# Nanobody substitutions at a charged surface of a GIY-YIG nuclease

The target, a GIY-YIG nuclease family protein from Bradyrhizobium, posed a problem of mixed charge. Its binding site placed arginines and a lysine among glutamates, with only a few nonpolar side chains between them. A binder had to meet each charged group while crowded by others of both signs.

Target sequence: MPPYHQRDLQRQSEVPGPLVYLISTDNPEFVKIGFTTRLEGRLKSLQTASHVEPTVHLTIPGTVSLERELHRRFEAARYNREWFRLTEEIKTFIAAEGRG

Starting nanobody sequence: EVKLVESGGGLVQPGGSLRLSCAASGSLSSLYEVGWYRQTPGKQRDLVADITDYGDTDYGDSVKGRFTISRDNTKNTVYLQMNSLKPEDTAVYYCYGMDTYGTEYWGQGTQVTVSS

Computed backbone of the complex, before any changes:
């Protein structure tokens, strides 16, 4: 039986390129729906601005087209700019995409 | 394709103000995110400020409260207002943009020197 340590890839298979994220910071009732090509840098910026470690609810490979589609879909929940109230509709979406 | 050209750099005394401009040769509205990074010799480029097409802004810790980024898509220009300048703000400032596909565009840089 082979040892498992050779199967623990450290960072070589990371999701490339552009993605859409749904992230909460200091107020868990709100979620930011945004786009980035550098998730690690985006998380650092969000942590700096809020002074808390961000909660990543979901990341989806995609471009700004997907991000704008989600903004339109969840418009009724928009708080301002890219921030939305974390409604049951959005929670349902997060759960559905996370299973997929 | 977008080309970014910075202007407004120069020499300024500590406590002074400076306004940087970045002119886009293509349509600025095709860029999801635009902003400014800065670099001192021997260091990596650090975020100064960025702004999305929704108007969300981020600032580096060391400039928050002193610098303000703005974006005018009708004039194809990004601005950085820099107030209360310190010697530590001395760097080459680069205009940066990212289009809706994630392609990055960088300007050539403009020198800002804060010295008495």

All structures and outcomes here were computed, so every effect on binding is a prediction. Residues are numbered sequentially along each chain, without an antibody numbering scheme. Each candidate carried one substitution and was compared with the template, the best design up to that point.

## D56->H

The binder's D56, in CDR2, lay against target R81 and E82 and hydrogen-bonded to the E82 backbone, despite sharing that residue's charge. With histidine here, the modelled interface deteriorated. The candidate could not be placed reliably on the target, so the cause was uncertain, but removing a like charge was evidently not enough.

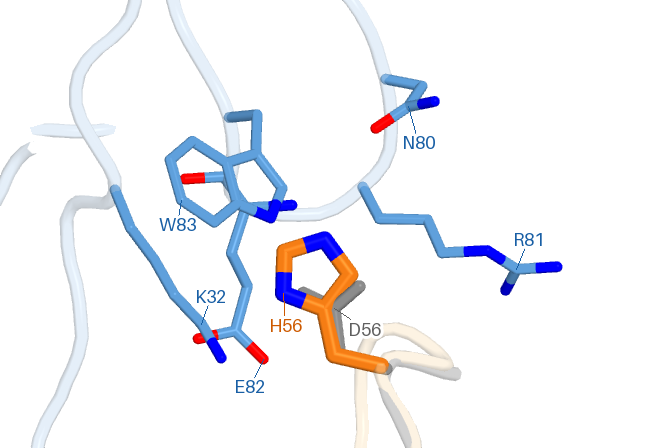
D56->H is overlaid on the template's pose near target K32, R81 and E82, with the old side chain gray, the new one orange and target residues blue. Dashes in these pictures mark polar contacts in a single prediction; the text counts only contacts that most of the models share.

## D58->H

D58, also in CDR2, formed a salt bridge with R42 on a target helix. The modelled interface improved greatly with histidine, and this candidate became the template. H58 rested against R42 and hydrogen-bonded to both it and target K32, while the binder's framework K64 gained a hydrogen bond to the backbone of target T48. A ring offering both surface contact and polar atoms probably suited this spot better than a small carboxylate.

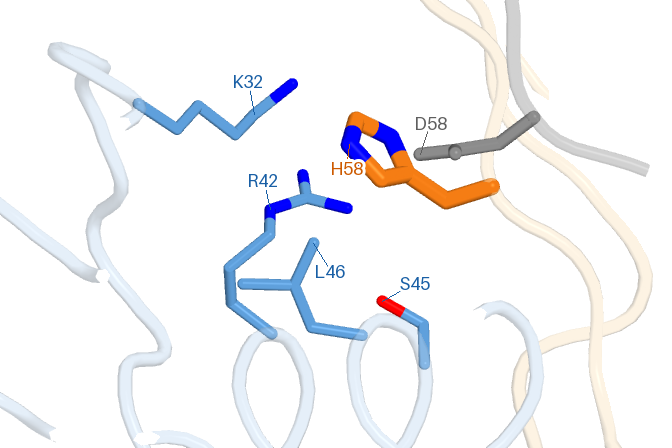
D58->H is shown with target K32, R42, S45 and L46.

## E104->Q

In CDR3, E104 made salt bridges with target R11 and R38 and a hydrogen bond to T37. Its neutral counterpart was predicted to be harmless but no better, and the template kept glutamate. Q104 hydrogen-bonded to T37 and R38, while binder K64 lost a bond to the backbone of target A49. An uncharged polar group of the same reach apparently sufficed.

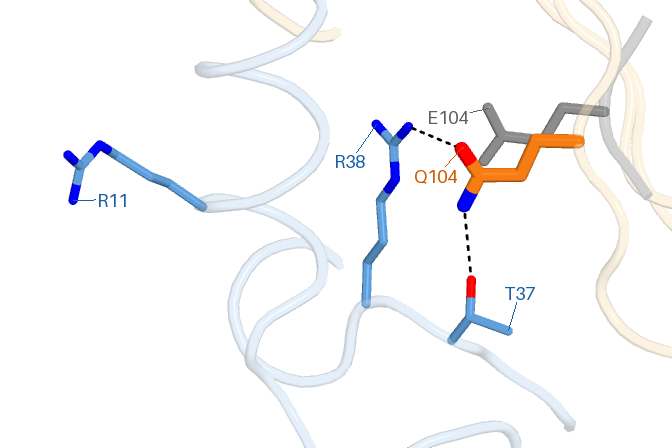
E104->Q is shown with target R11, T37 and R38.

## Y54->G

The ring of CDR2 residue Y54 lay against target E67, H71 and E82, and the residue hydrogen-bonded to the first two. Removing the side chain was predicted to be very harmful. No dependable binding geometry emerged, which suggested that the ring anchored this loop, although glycine's flexibility could also have contributed.

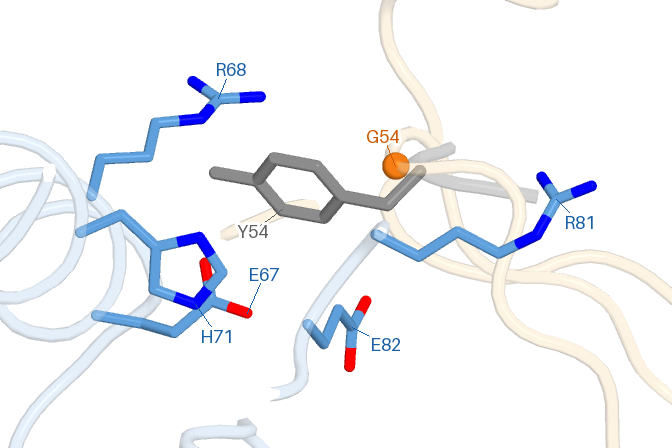
Y54->G is shown with target E67, R68, H71, R81 and E82.

## D53->N

The neighboring binder residue, D53, paired with target R68 in a salt bridge. When it became asparagine, the modelled interface deteriorated sharply, and the nanobody's position was left uncertain. Because the two side chains are nearly the same size, the lost negative charge was the likeliest cause.

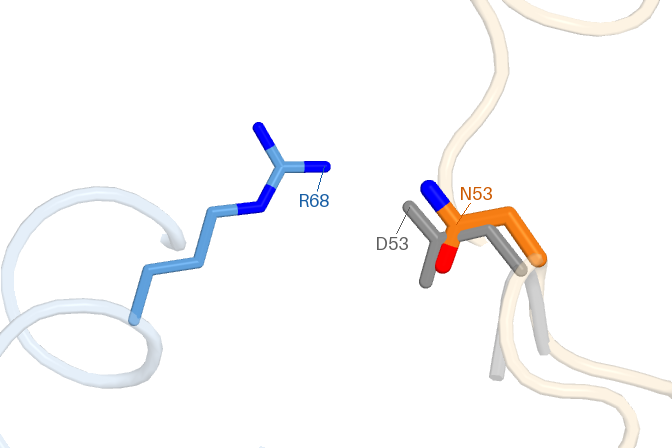
D53->N is overlaid on the template's pose beside target R68.

## T52->A

T52 of CDR2 made a hydrogen bond to target E82. Alanine was predicted to be harmful, retaining only marginal contact with that glutamate. Binder H58 gained contact with target S45, but binder Y54 lost its hold on E67 and binder Y37 its hydrogen bond to R38. The threonine probably both satisfied E82 and helped position the loop.

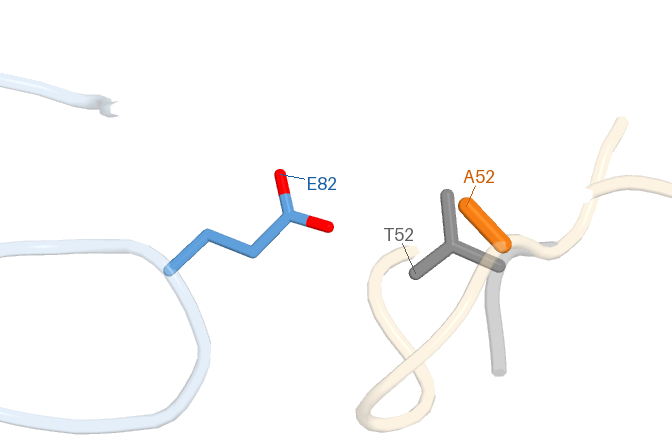
T52->A is shown with target E82.

## D56->N

In this template, binder D56 formed a salt bridge with target K32 and still lay against R81 and the like-charged E82. The modelled interface deteriorated severely with asparagine. N56 stayed against R81 and E82, and binder Y54 gained a backbone hydrogen bond to R81, but the salt bridge was gone. Taken with the histidine result, this suggested that a carboxylate near K32 was worth the repulsion from E82.

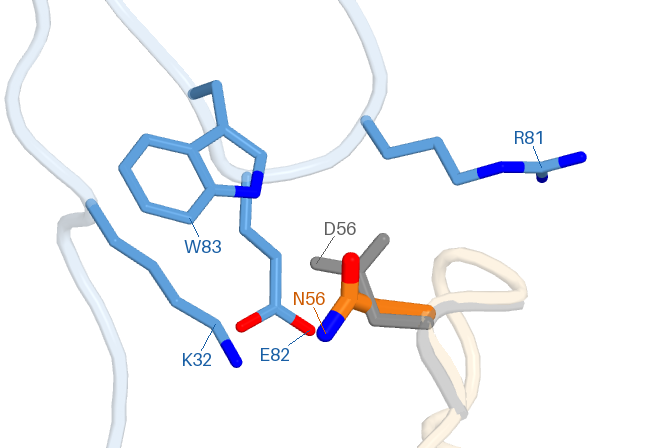
D56->N is shown with target K32, R81, E82 and W83.

## E104->D

Binder E104 still reached target R11, R38 and T37, and aspartate offered the same charge on a side chain one carbon shorter. The substitution was predicted to be strongly harmful, yielding no trustworthy arrangement of the complex. Since glutamine had been tolerated, reach appeared to matter more here than charge.

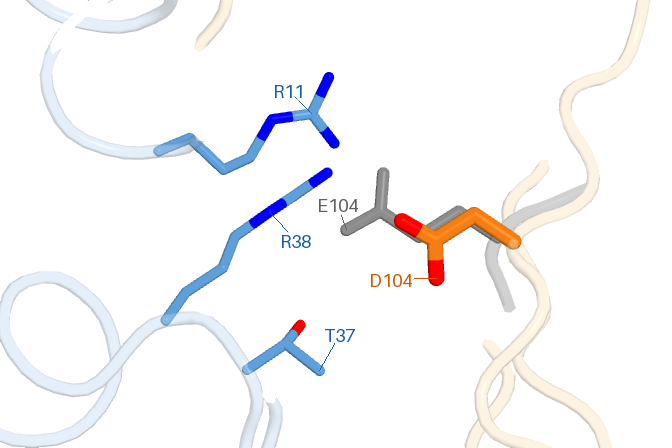
E104->D is overlaid on the template's pose near target R11, T37 and R38.

## Y54->W

Binder Y54 covered target E67, H71 and E82, with hydrogen bonds to E67 and H71. Tryptophan was predicted to be helpful and was carried into the template. W54 kept all three surface contacts and the bond to E67, and extended to R78 and R81 in a target loop. The broader ring probably gained enough from lying against these long side chains to outweigh two lost hydrogen bonds, its own to H71 and that of binder Y32 to target E67.

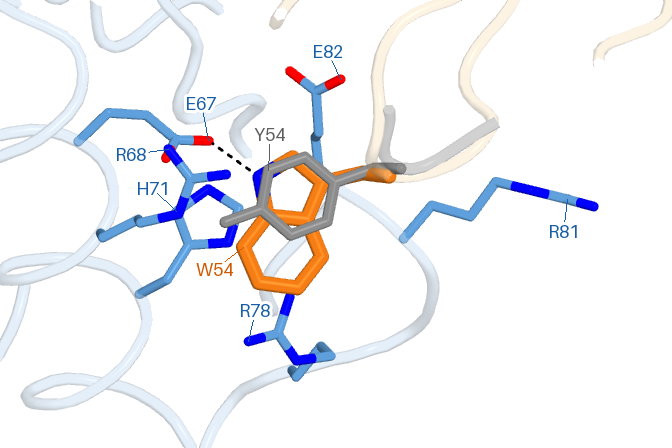
Y54->W is shown with target E67, R68, H71, R78, R81 and E82.

## E33->G

E33, in CDR1, formed a salt bridge with target R42. Glycine caused a large deterioration of the modelled interface, and no reliable placement was found. The arginine had probably lost an important partner, though this substitution also freed the CDR1 backbone.

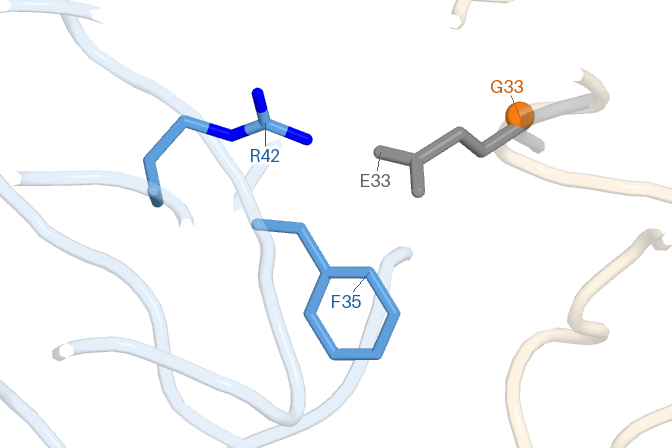
E33->G is overlaid on the template's pose near target F35 and R42.

## Y32->H

The binder's Y32, in CDR1, lay against target F35 and V64 and hydrogen-bonded to E82 and the F35 backbone. Histidine proved harmful in the prediction. H32 retained the nonpolar contacts but made neither hydrogen bond, presumably because it was too short. In CDR2, W54 also lost close contact with target E67 and R81, and D56 lost its bond to the E82 backbone.

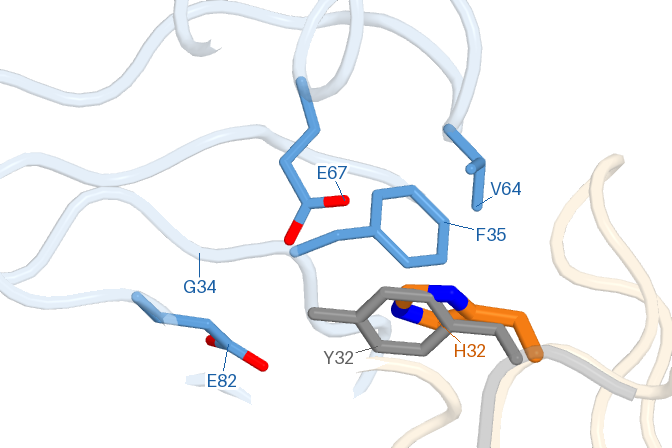
Y32->H is shown with target G34, F35, V64, E67 and E82.

## E33->D

This candidate shortened binder E33, the salt-bridge partner of target R42. The modelled interface was essentially unchanged, and glutamate stayed in the template. D33 preserved the bridge, and binder E104 gained a hydrogen bond to target T37. Unlike position 104, this position seemed to accept an acid of either length.

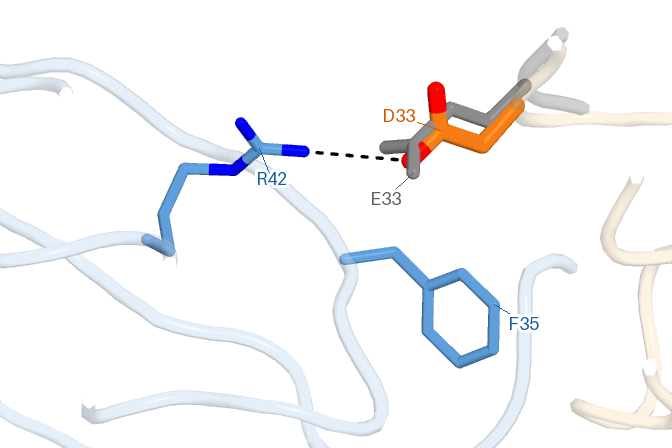
E33->D is shown with target F35 and R42.

## H58->D

Binder H58 rested against target R42 and hydrogen-bonded to it. Restoring the original aspartate, now alongside W54, was predicted to be very harmful. D58 made salt bridges with both target K32 and R42, yet the binder's framework D61 and K64 lost hydrogen bonds to target T48, and K64 lost its close contact there too. The salt bridges apparently could not replace the ring and the framework contacts that accompanied it.

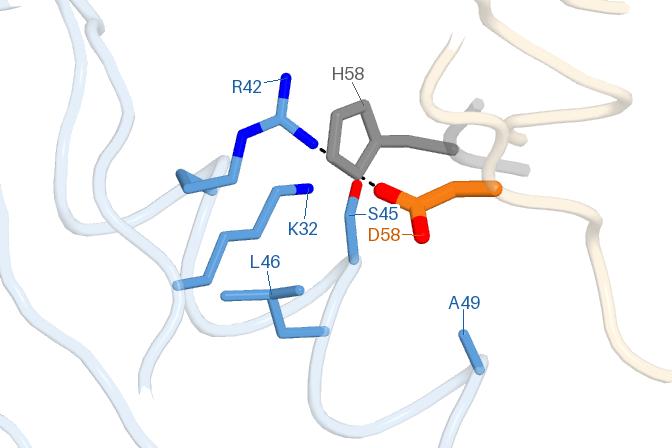
H58->D is shown with target K32, R42, S45, L46 and A49.

## M98->L

M98 in CDR3 touched target F35, on a strand, and nearby T37. Leucine improved the modelled interface, giving a new template. L98 contacted only F35, while binder W54 gained contact with target R68 and binder E104 a hydrogen bond to T37. The compact, branched side chain may have let the loops settle better, although its own contacts did not explain the gain.

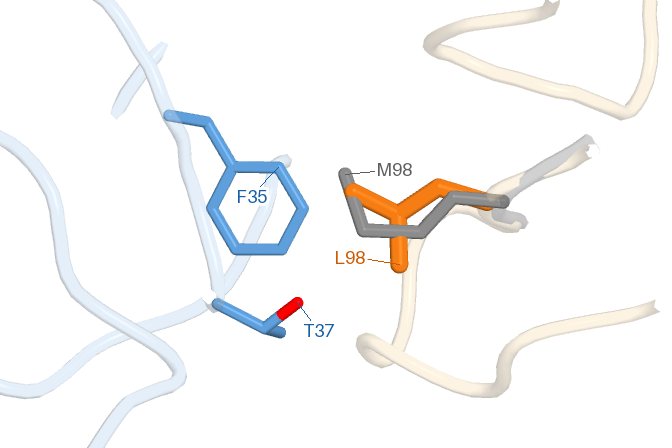
M98->L is shown with target F35 and T37.

## H58->V

Binder H58 hydrogen-bonded to target K32 and R42 and lay against the arginine. With valine, the modelled interface deteriorated markedly. V58 touched only target S45, and binder K64 again lost its grip on T48. Binder D56 exchanged its bond to the E82 backbone for one to target W83. As both aspartate and valine fell short, histidine's combination of a flat ring and hydrogen bonding was probably what counted.

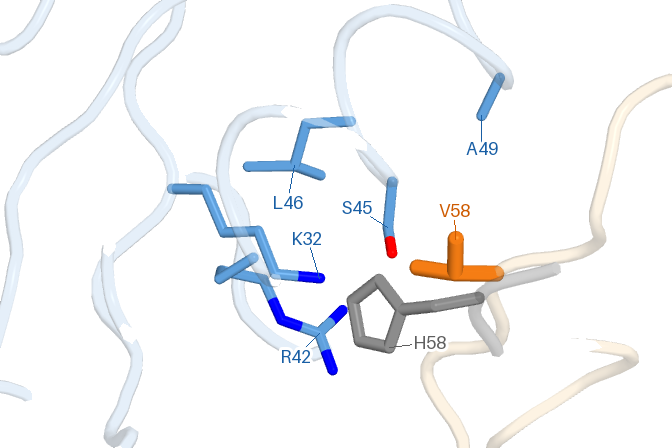
H58->V is shown with target K32, R42, S45, L46 and A49.

## D53->R

Here the charge of binder D53, which paired with target R68, was reversed. The prediction was strongly harmful. R53 found a salt bridge with target E67 but pressed against the like-charged R68, and binder W54 lost contact with R68, R78 and R81. Together with the asparagine result, this pointed to a need for negative charge opposite R68.

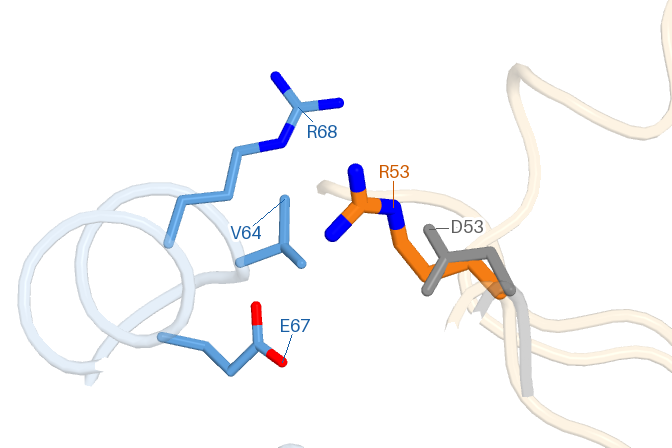
D53->R is shown with target V64, E67 and R68.

## What the predictions favor at this site

The best design combined D58->H + Y54->W + M98->L. Its modelled interface was confidently placed and greatly improved over the start.

Final nanobody sequence: EVKLVESGGGLVQPGGSLRLSCAASGSLSSLYEVGWYRQTPGKQRDLVADITDWGDTHYGDSVKGRFTISRDNTKNTVYLQMNSLKPEDTAVYYCYGLDTYGTEYWGQGTQVTVSS

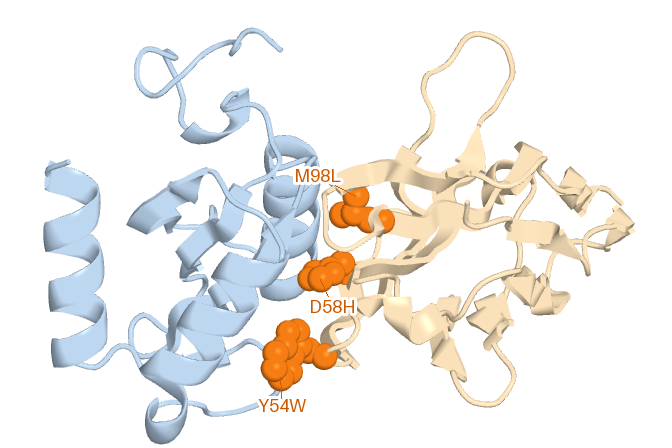
The whole final complex is shown with the target pale blue, the binder pale orange and side chains that differ from the start as orange spheres.

CDR2 carried much of the modelled interface. The predictions favored a large aromatic at binder position 54, with tryptophan spanning the target's E67 helix and R81 loop, and histidine at 58 against target K32 and R42. Around these rings, they favored threonine at 52 for target E82, aspartate at 53 for R68 and aspartate at 56 for K32.

In CDR1, the preferences were tyrosine at 32, long enough to bond to target E82 and the F35 backbone, and either acid at 33 for R42. In CDR3, they were leucine at 98 against target F35 and glutamate or glutamine at 104 to reach T37 and R38. Binder D50 also paired with target R42, T100 bonded to the V64 backbone, and framework D61 and K64 met T48, but these positions were never varied.

The predictions argued against neutralizing the acids at binder positions 53 and 56, reversing the charge at 53, putting glycine at 33 or 54, and shortening the side chains at 32, 52 or 104. They also disfavored trading the histidine at 58 for valine or aspartate, even when aspartate added salt bridges.